Q: The target is an AraC family transcriptional regulator from Pantoea, possibly a single domain of it: MPRREQIIEDLTHWIDLNLHAVHSIEDVAARSGYSRWHIQHMFKQVNRVSILAYVRQRRLERAAKDLTEGQESISAIALRHGFGSQQAFSRAFIKWQKMKPSTFRSCAR

The starting binder is a nanobody: QLQLVESGGGLVQAGGSMRLSCAASRNIFDYTMGWHRQAPGKQRELVAKIYLVSINYADSVKGRFTISRDNTKNTVYLQMNSLKVEDTAVYYCAAERFITSQIYWGQGTQVTVSS

The predicted pose of the binder on its target:
Amino acid sequence: MPRREQIIEDLTHWIDLNLHAVHSIEDVAARSGYSRWHIQHMFKQVNRVSILAYVRQRRLERAAKDLTEGQESISAIALRHGFGSQQAFSRAFIKWQKMKPSTFRSCAR
Amino acid sequence: QLQLVESGGGLVQAGGSMRLSCAASRNIFDYTMGWHRQAPGKQRELVAKIYLVSINYADSVKGRFTISRDNTKNTVYLQMNSLKVEDTAVYYCAAERFITSQIYWGQGTQVTVSS
């Protein structure tokens, strides 16, 4: 496996395990040992998406799990998964799932 | 690296049933998990996939096959009922990360349906 791809695979795995601790690109860069610019370039080359887009998507997926499994409010889920507002969460969720979080919750039940 | 190991294949008479299992080395909630099959002389084809609340089946198996998963065991299943000779194939488990479209494959398990 090429060194760049292995570095990015290991970093991606770390992101998945540490989503709660990733607040900015700086957190990812510090973990990687590369500059922000370099690690963003490498990550996009290998994964075909930016680091922030990846993190947001992973958080959306974790939020989707909470929507299906519990009764926590949509606003509380959005904030706990690092979205700045329920509105920002809902926009991202609709773009991804083509339905509102509330509708998704109802369909999963 | 995500690793997938299929089991449950074998020989079965037409009209019979069989359940395939795919054990994953990591939590699979967030992956698109799927079953594909490759019959002799044919291209590998999608049989069924599951992603979050969405499930899709190939027309040839709809109503006869059921995909399901148990996230606590990191396992996806394919329940195959009313098996036909044309279902004979090597069945592969696949996991795809939605955002990157990277696909991981298992080694495959042979299913043979005899008349």
């Amino acid at each position: 496996m090429p060194r760049r791809e292995q570095i990015i695979e290991d970093l991606t795995h770390w992101i998945d395990l540490n989503l709660h601790a990733v607040h900015s690109i700086e957190d990812v860069a510090a973990r990687s040992g590369y500059s922000r610019w370099h690690i963003q370039h490498m990550f996009k080359q290998v994964n075909r998406v930016s680091i922030l887009a990846y993190v947001r998507q992973r958080r959306l997926e974790r939020a989707a799990k909470d929507l299906t499994e519990g009764q926590e409010s949509i606003s509380a889920i959005a904030l706990r998964h690092g979205f700045g507002s329920q509105q920002a969460f809902s926009r991202a969720f609709i773009k991804w799932q083509k339905m509102k979080p509330s509708t998704f919750r109802s369909c999963a039940r | 690296q995500l690793q997938l190991v299929e089991s449950g294949g074998g020989l079965v008479q037409a009209g019979g049933s069989m359940r395939l299992s795919c054990a994953a080395s990591r939590n699979i909630f967030d992956y698109t998990m799927g079953w594909h099959r490759q019959a002799p002389g044919k291209q590998r084809e999608l049989v069924a996939k599951i992603y979050l609340v969405s499930i899709n089946y190939a027309d040839s198996v709809k109503g006869r096959f059921t995909i399901s998963r148990d996230n606590t065991k990191n396992t996806v299943y394919l329940q195959m009922n009313s098996l036909k000779v044309e279902d004979t194939a090597v069945y592969y488990c696949a996991a795809e990360r939605f955002i990157t479209s990277q696909i991981y494959w298992g080694q495959g398990t042979q299913v043979t349906v005899s008349s």

How does it sit on the target?

A: Every structure and binding outcome here is computed, and none is measured. Numbering runs sequentially along each chain, without an antibody scheme.

In the binder's CDR1, R26 hydrogen-bonds to target H13, F29 rests against target K65, and D30 forms salt bridges with target R58 and R62. In CDR2, Y51, L52 and V53 cover the target's W96, F104 and A108. In CDR3, R97 pairs with target D16, while F98, I99 and T100 lie across target N47, V49, Y54, Q57 and W96.

Q: Would you keep the binder mutation L52G or drop it?

A: Drop it; predicted binding suffers badly. L52 sits against target W96 and F104, and with glycine no reliable pose emerges. Those aromatic rings probably need a hydrophobic side chain to cover them.

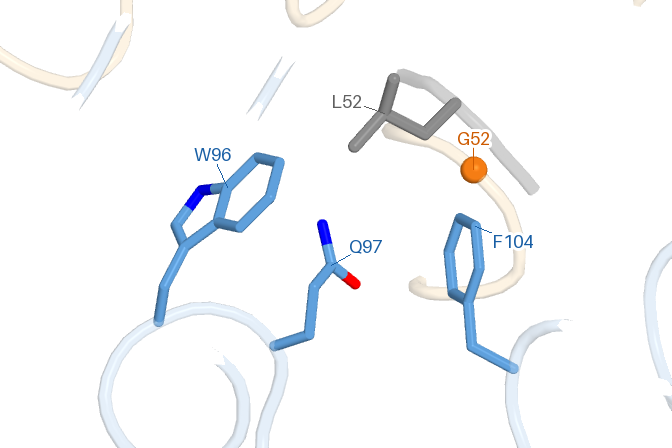
L52G, with the old residue gray, the new one orange, and target W96, Q97 and F104 blue. These views use one predicted model apiece and draw its polar contacts as dashes; the text goes by what most predictions agree on, which may be fewer bonds.

Q: Does F98L do anything to binding?

A: Not really, it is predicted to be neutral, and F98 stays. Leucine gives up the ring's contacts with target Q57 and W96, and binder R26 stops resting against target H13. That packing appears dispensable here.

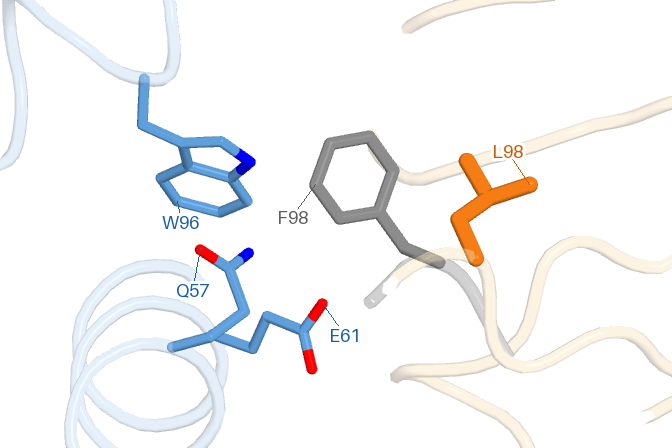
F98L beside target Q57, E61 and W96.

Q: Is the variant with I99L, S101P and Q102L stronger or weaker than the best design so far?

A: Neither, it is modelled as about on par. L99 keeps target V49 and Q57 but loses Y54. P101 gains contact with target N47, while L102 loses glutamine's hydrogen bond to it. Gains and losses may cancel, and the starting design stays.

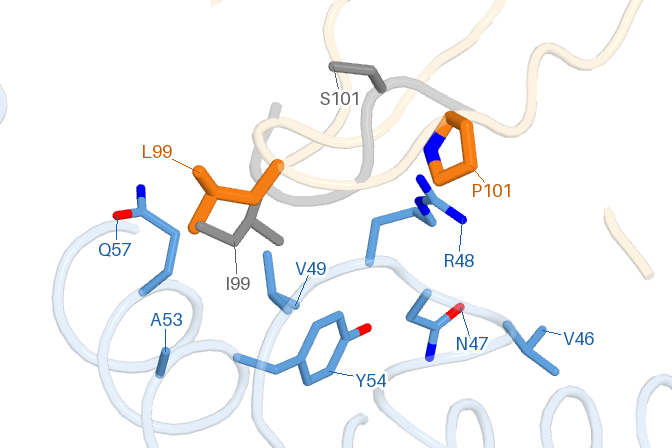
I99L and S101P near target N47, V49, Y54 and Q57.

Q: How does D30I compare in affinity?

A: It closely matches the starting design in the predictions. Isoleucine loses the salt bridges to target R58 and R62, but touches target E61 without aspartate's charge repulsion. CDR2 gains packing, while hydrogen bonds to target H13 and E61 disappear. It looks like an even trade and is not adopted.

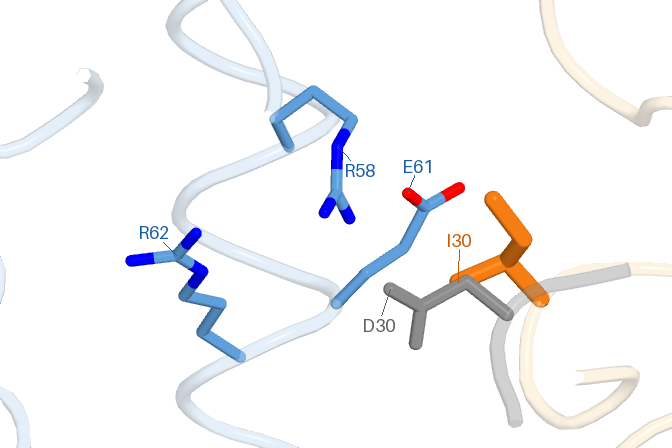
D30I among target R58, E61 and R62.

Q: After D30W, does the nanobody bind more or less avidly?

A: Less avidly, by prediction. Tryptophan spreads over target R58, E61, R62 and K65 and gives up aspartate's salt bridges. Isoleucine loses those without harm, so the likelier problem is a bulky ring in this charged patch.

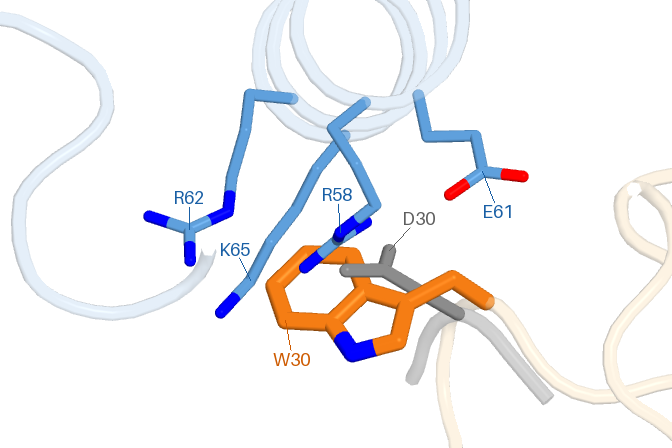
D30W among target R58, E61, R62 and K65.

Q: Would you keep D30S or drop it?

A: Either way; predicted binding doesn't shift, so D30 stays. Serine hydrogen-bonds to target R58 and touches E61. A small neutral group may make up for the lost salt bridges by relieving the repulsion.

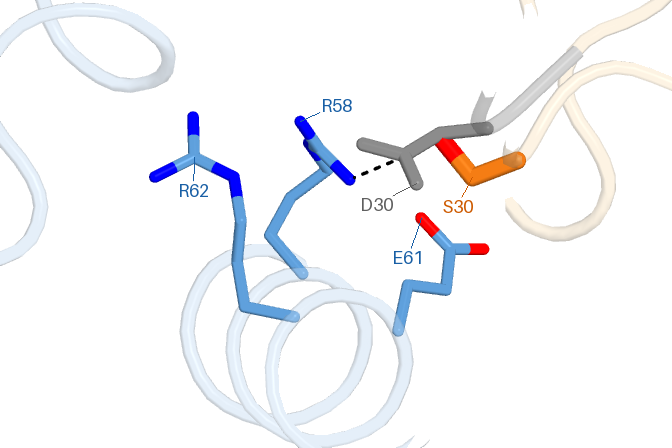
D30S beside target R58, E61 and R62.

Q: Does T100G affect binding at all?

A: Yes, it is predicted to weaken it greatly. Threonine nestles against target N47 and Y54, whereas the glycine variant cannot be placed with confidence. Lost packing and a floppier CDR3 could both contribute.

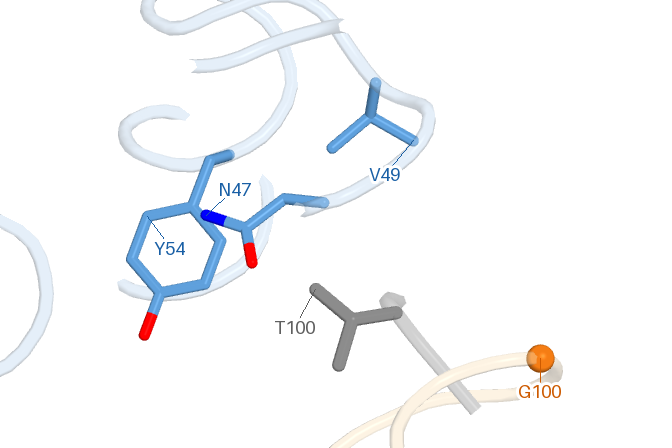
T100G laid onto the earlier design's pose, with target N47, V49 and Y54.

Q: Is S101P alone a stronger or weaker binder?

A: Stronger in the predictions, and it becomes the best design so far. Serine has no lasting contact, while proline lies against target N47 and R48 and may also stiffen the loop. Its companions in the earlier triple variant apparently mask this benefit.

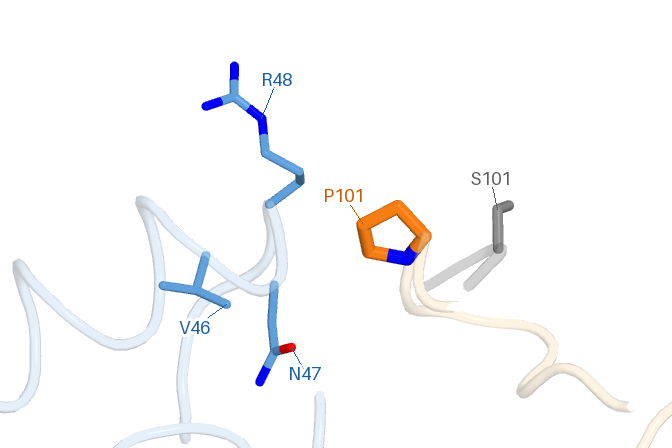
S101P beside target V46, N47 and R48.

Q: How does adding R26T compare with that design?

A: Its expected affinity is much the same, and R26 stays. Threonine loses both the hydrogen bond and the packing with target H13, which suggests that this contact contributes little.

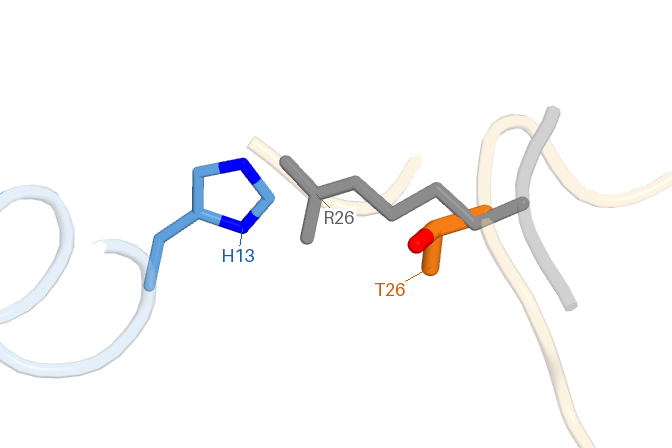
R26T near target H13.

Q: After L52F, is binding more or less avid?

A: More avid, as modelled, so F52 is carried forward. Phenylalanine keeps target W96 and F104 and also reaches E61 and A64, plausibly filling this aromatic patch more fully. Binder F29 meanwhile trades target A64 for R62.

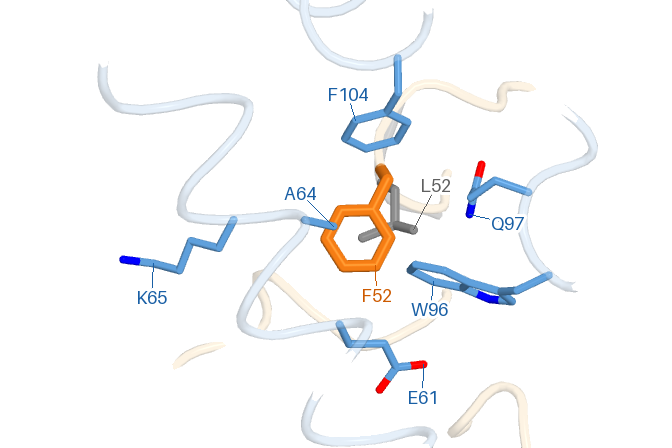
L52F with target E61, A64, W96 and F104.

Q: Would you keep or drop the combination of T32I, I99L and T100V?

A: Keep it; predicted binding improves, and all three join the best design so far. Position 32 has no steady contact before or after. L99 only grazes target N47 and V49, where isoleucine lies against V49, Y54 and Q57. V100, shaped like threonine but nonpolar, retains target N47 and Y54. These contacts don't explain the gain, and no single mutation can be credited.

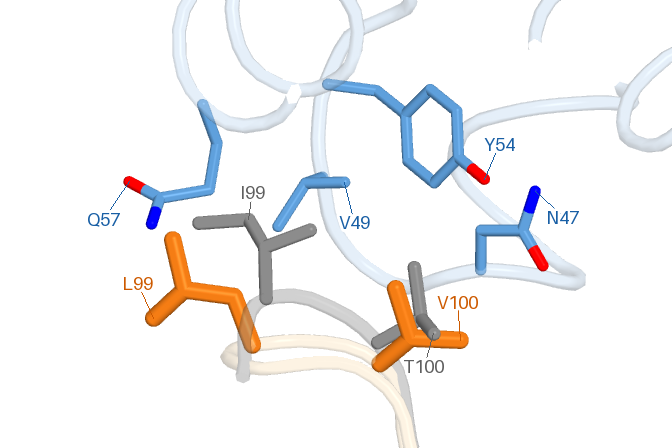
I99L and T100V near target N47, V49, Y54 and Q57.

Q: Does F29Q do anything to binding?

A: Yes, it sharply weakens predicted binding. Phenylalanine lies against target R62 and K65; glutamine keeps only K65, adding a hydrogen bond to it, and binder V100 loses target N47. An exposed hydrogen bond is probably a poor substitute for a ring lying along those long side chains.

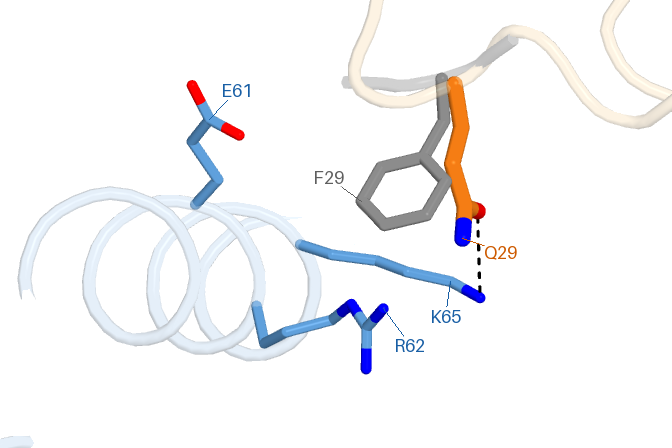
F29Q beside target E61, R62 and K65.

Q: Is the variant with R26H, F52Y and V53W stronger or weaker?

A: Far weaker by prediction, with no trustworthy pose. F52 and V53 both adjoin target F104, so an added hydroxyl and a much larger ring might crowd that patch. R26, the partner of target H13, changes too, and the effects cannot be separated.

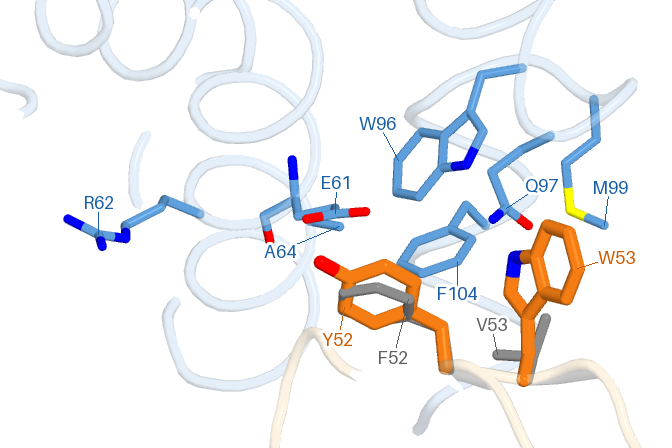
F52Y and V53W laid onto the earlier design's pose, with target W96, M99 and F104.

Q: How does the variant with R26T, R97Y and Y104H compare with the best design so far?

A: It falls far short in the predictions, and its placement is uncertain. R26T alone is neutral in an earlier design, and binder Y104 only brushes target E9. Suspicion therefore falls on losing R97's salt bridge to target D16, though this variant does not isolate it.

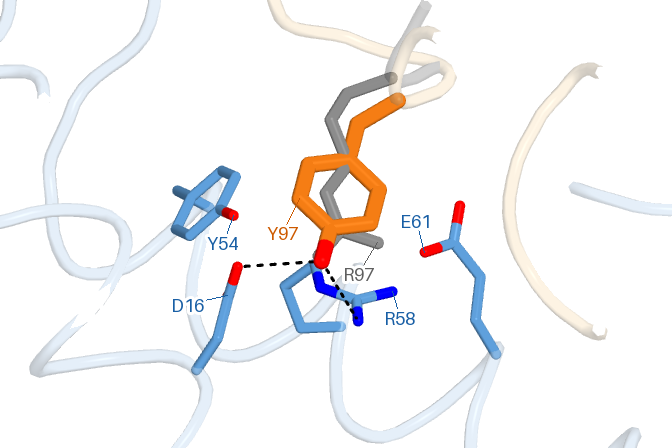
R97Y near target D16, Y54, R58 and E61.

Q: After V100D, does the nanobody bind more or less avidly?

A: Much less avidly, the predictions suggest, with no convincing pose. Valine fits against target N47 and Y54. Aspartate there would probably have to shed water without a positive partner to compensate.

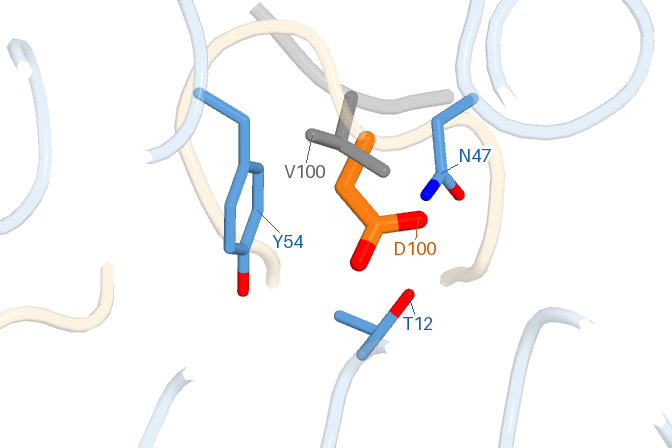
V100D laid onto the earlier design's pose, with target T12, N47 and Y54.

Q: Would you keep R97M or drop it?

A: Drop it; computed binding suffers greatly. Methionine touches target Y54 but loses arginine's salt bridge to D16 and its packing against R58. That charge pair seems to matter, even with the target's positive R58 close by.

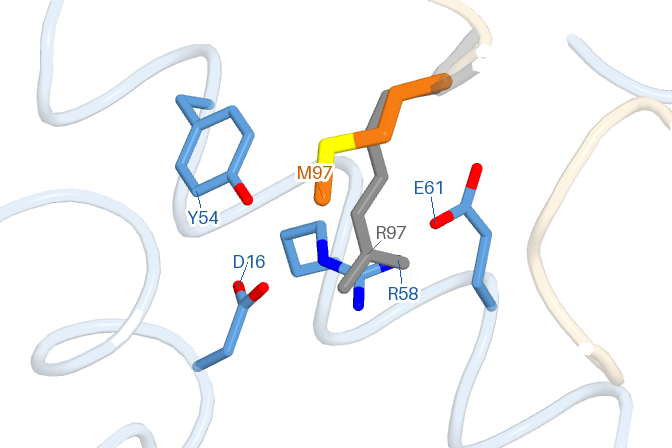
R97M near target D16, Y54, R58 and E61.

Q: Do R26H, Y51I and F52V together do anything to binding?

A: Yes, they are predicted to weaken it severely, leaving no dependable pose. In the best design so far, binder Y51 hydrogen-bonds to target E61 and W96, and binder F52 covers target E61, A64, W96 and F104. Two shorter, branched side chains cannot supply those hydrogen bonds and may leave the patch underfilled. R26 also changes beside target H13, so no one mutation can be blamed.

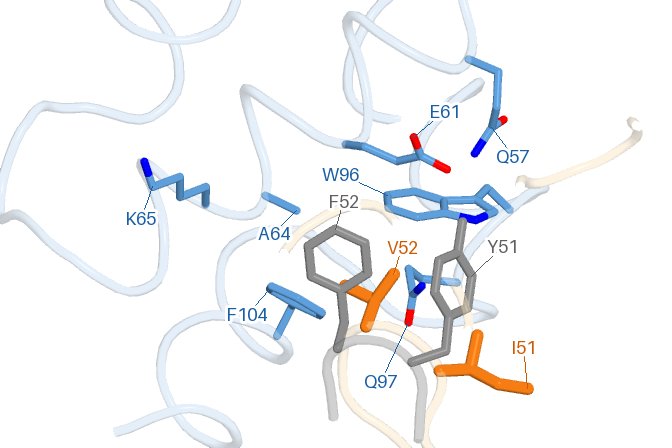
Y51I and F52V laid onto the earlier design's pose, with target E61, A64, W96 and F104.

Q: Is the F52L variant stronger or weaker than the best design so far?

A: Neither, it is modelled as about on par, and F52 stays. Leucine keeps only target W96, losing E61, A64 and F104, while binder Y51 gains packing against target E61. Phenylalanine's earlier advantage may depend on the surrounding sequence; the contacts don't settle why.

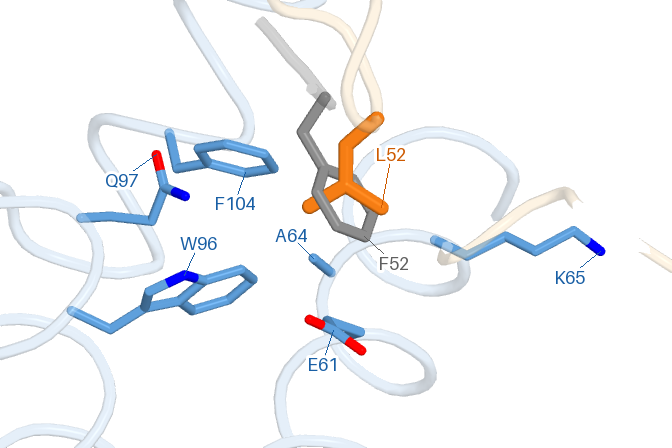
F52L with target E61, A64, W96 and F104.

Q: Which design comes out best overall?

A: The one carrying T32I, L52F, I99L, T100V and S101P. It is predicted to bind far better than the start, and its interface is modelled with confidence. Its sequence is: QLQLVESGGGLVQAGGSMRLSCAASRNIFDYIMGWHRQAPGKQRELVAKIYFVSINYADSVKGRFTISRDNTKNTVYLQMNSLKVEDTAVYYCAAERFLVPQIYWGQGTQVTVSS

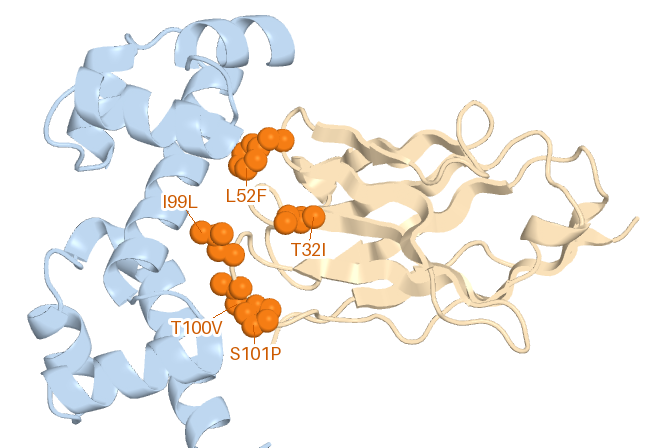
The final complex, with the target pale blue, the binder pale orange, and the side chains that differ from the start as orange spheres.

Q: What does this target want from a binder?

A: The predictions favor hydrophobic packing from all three loops, together with a salt bridge from binder R97 to target D16. In CDR1, they prefer phenylalanine at 29, lying along target R62 and K65. In CDR2, they favor phenylalanine or leucine at 52 against target W96. In CDR3, they favor a small branched residue at 100, valine or threonine, against target N47 and Y54, followed by proline at 101.

Binder positions 26 and 98 look more forgiving, and 30 accepts aspartate, serine or isoleucine. The predictions argue against glycine at 52 or 100, aspartate at 100, glutamine at 29, tryptophan at 30, and losing the positive charge at 97. They also disfavor the variants that enlarge or shrink neighboring CDR2 side chains, although those mutations appear only in combination.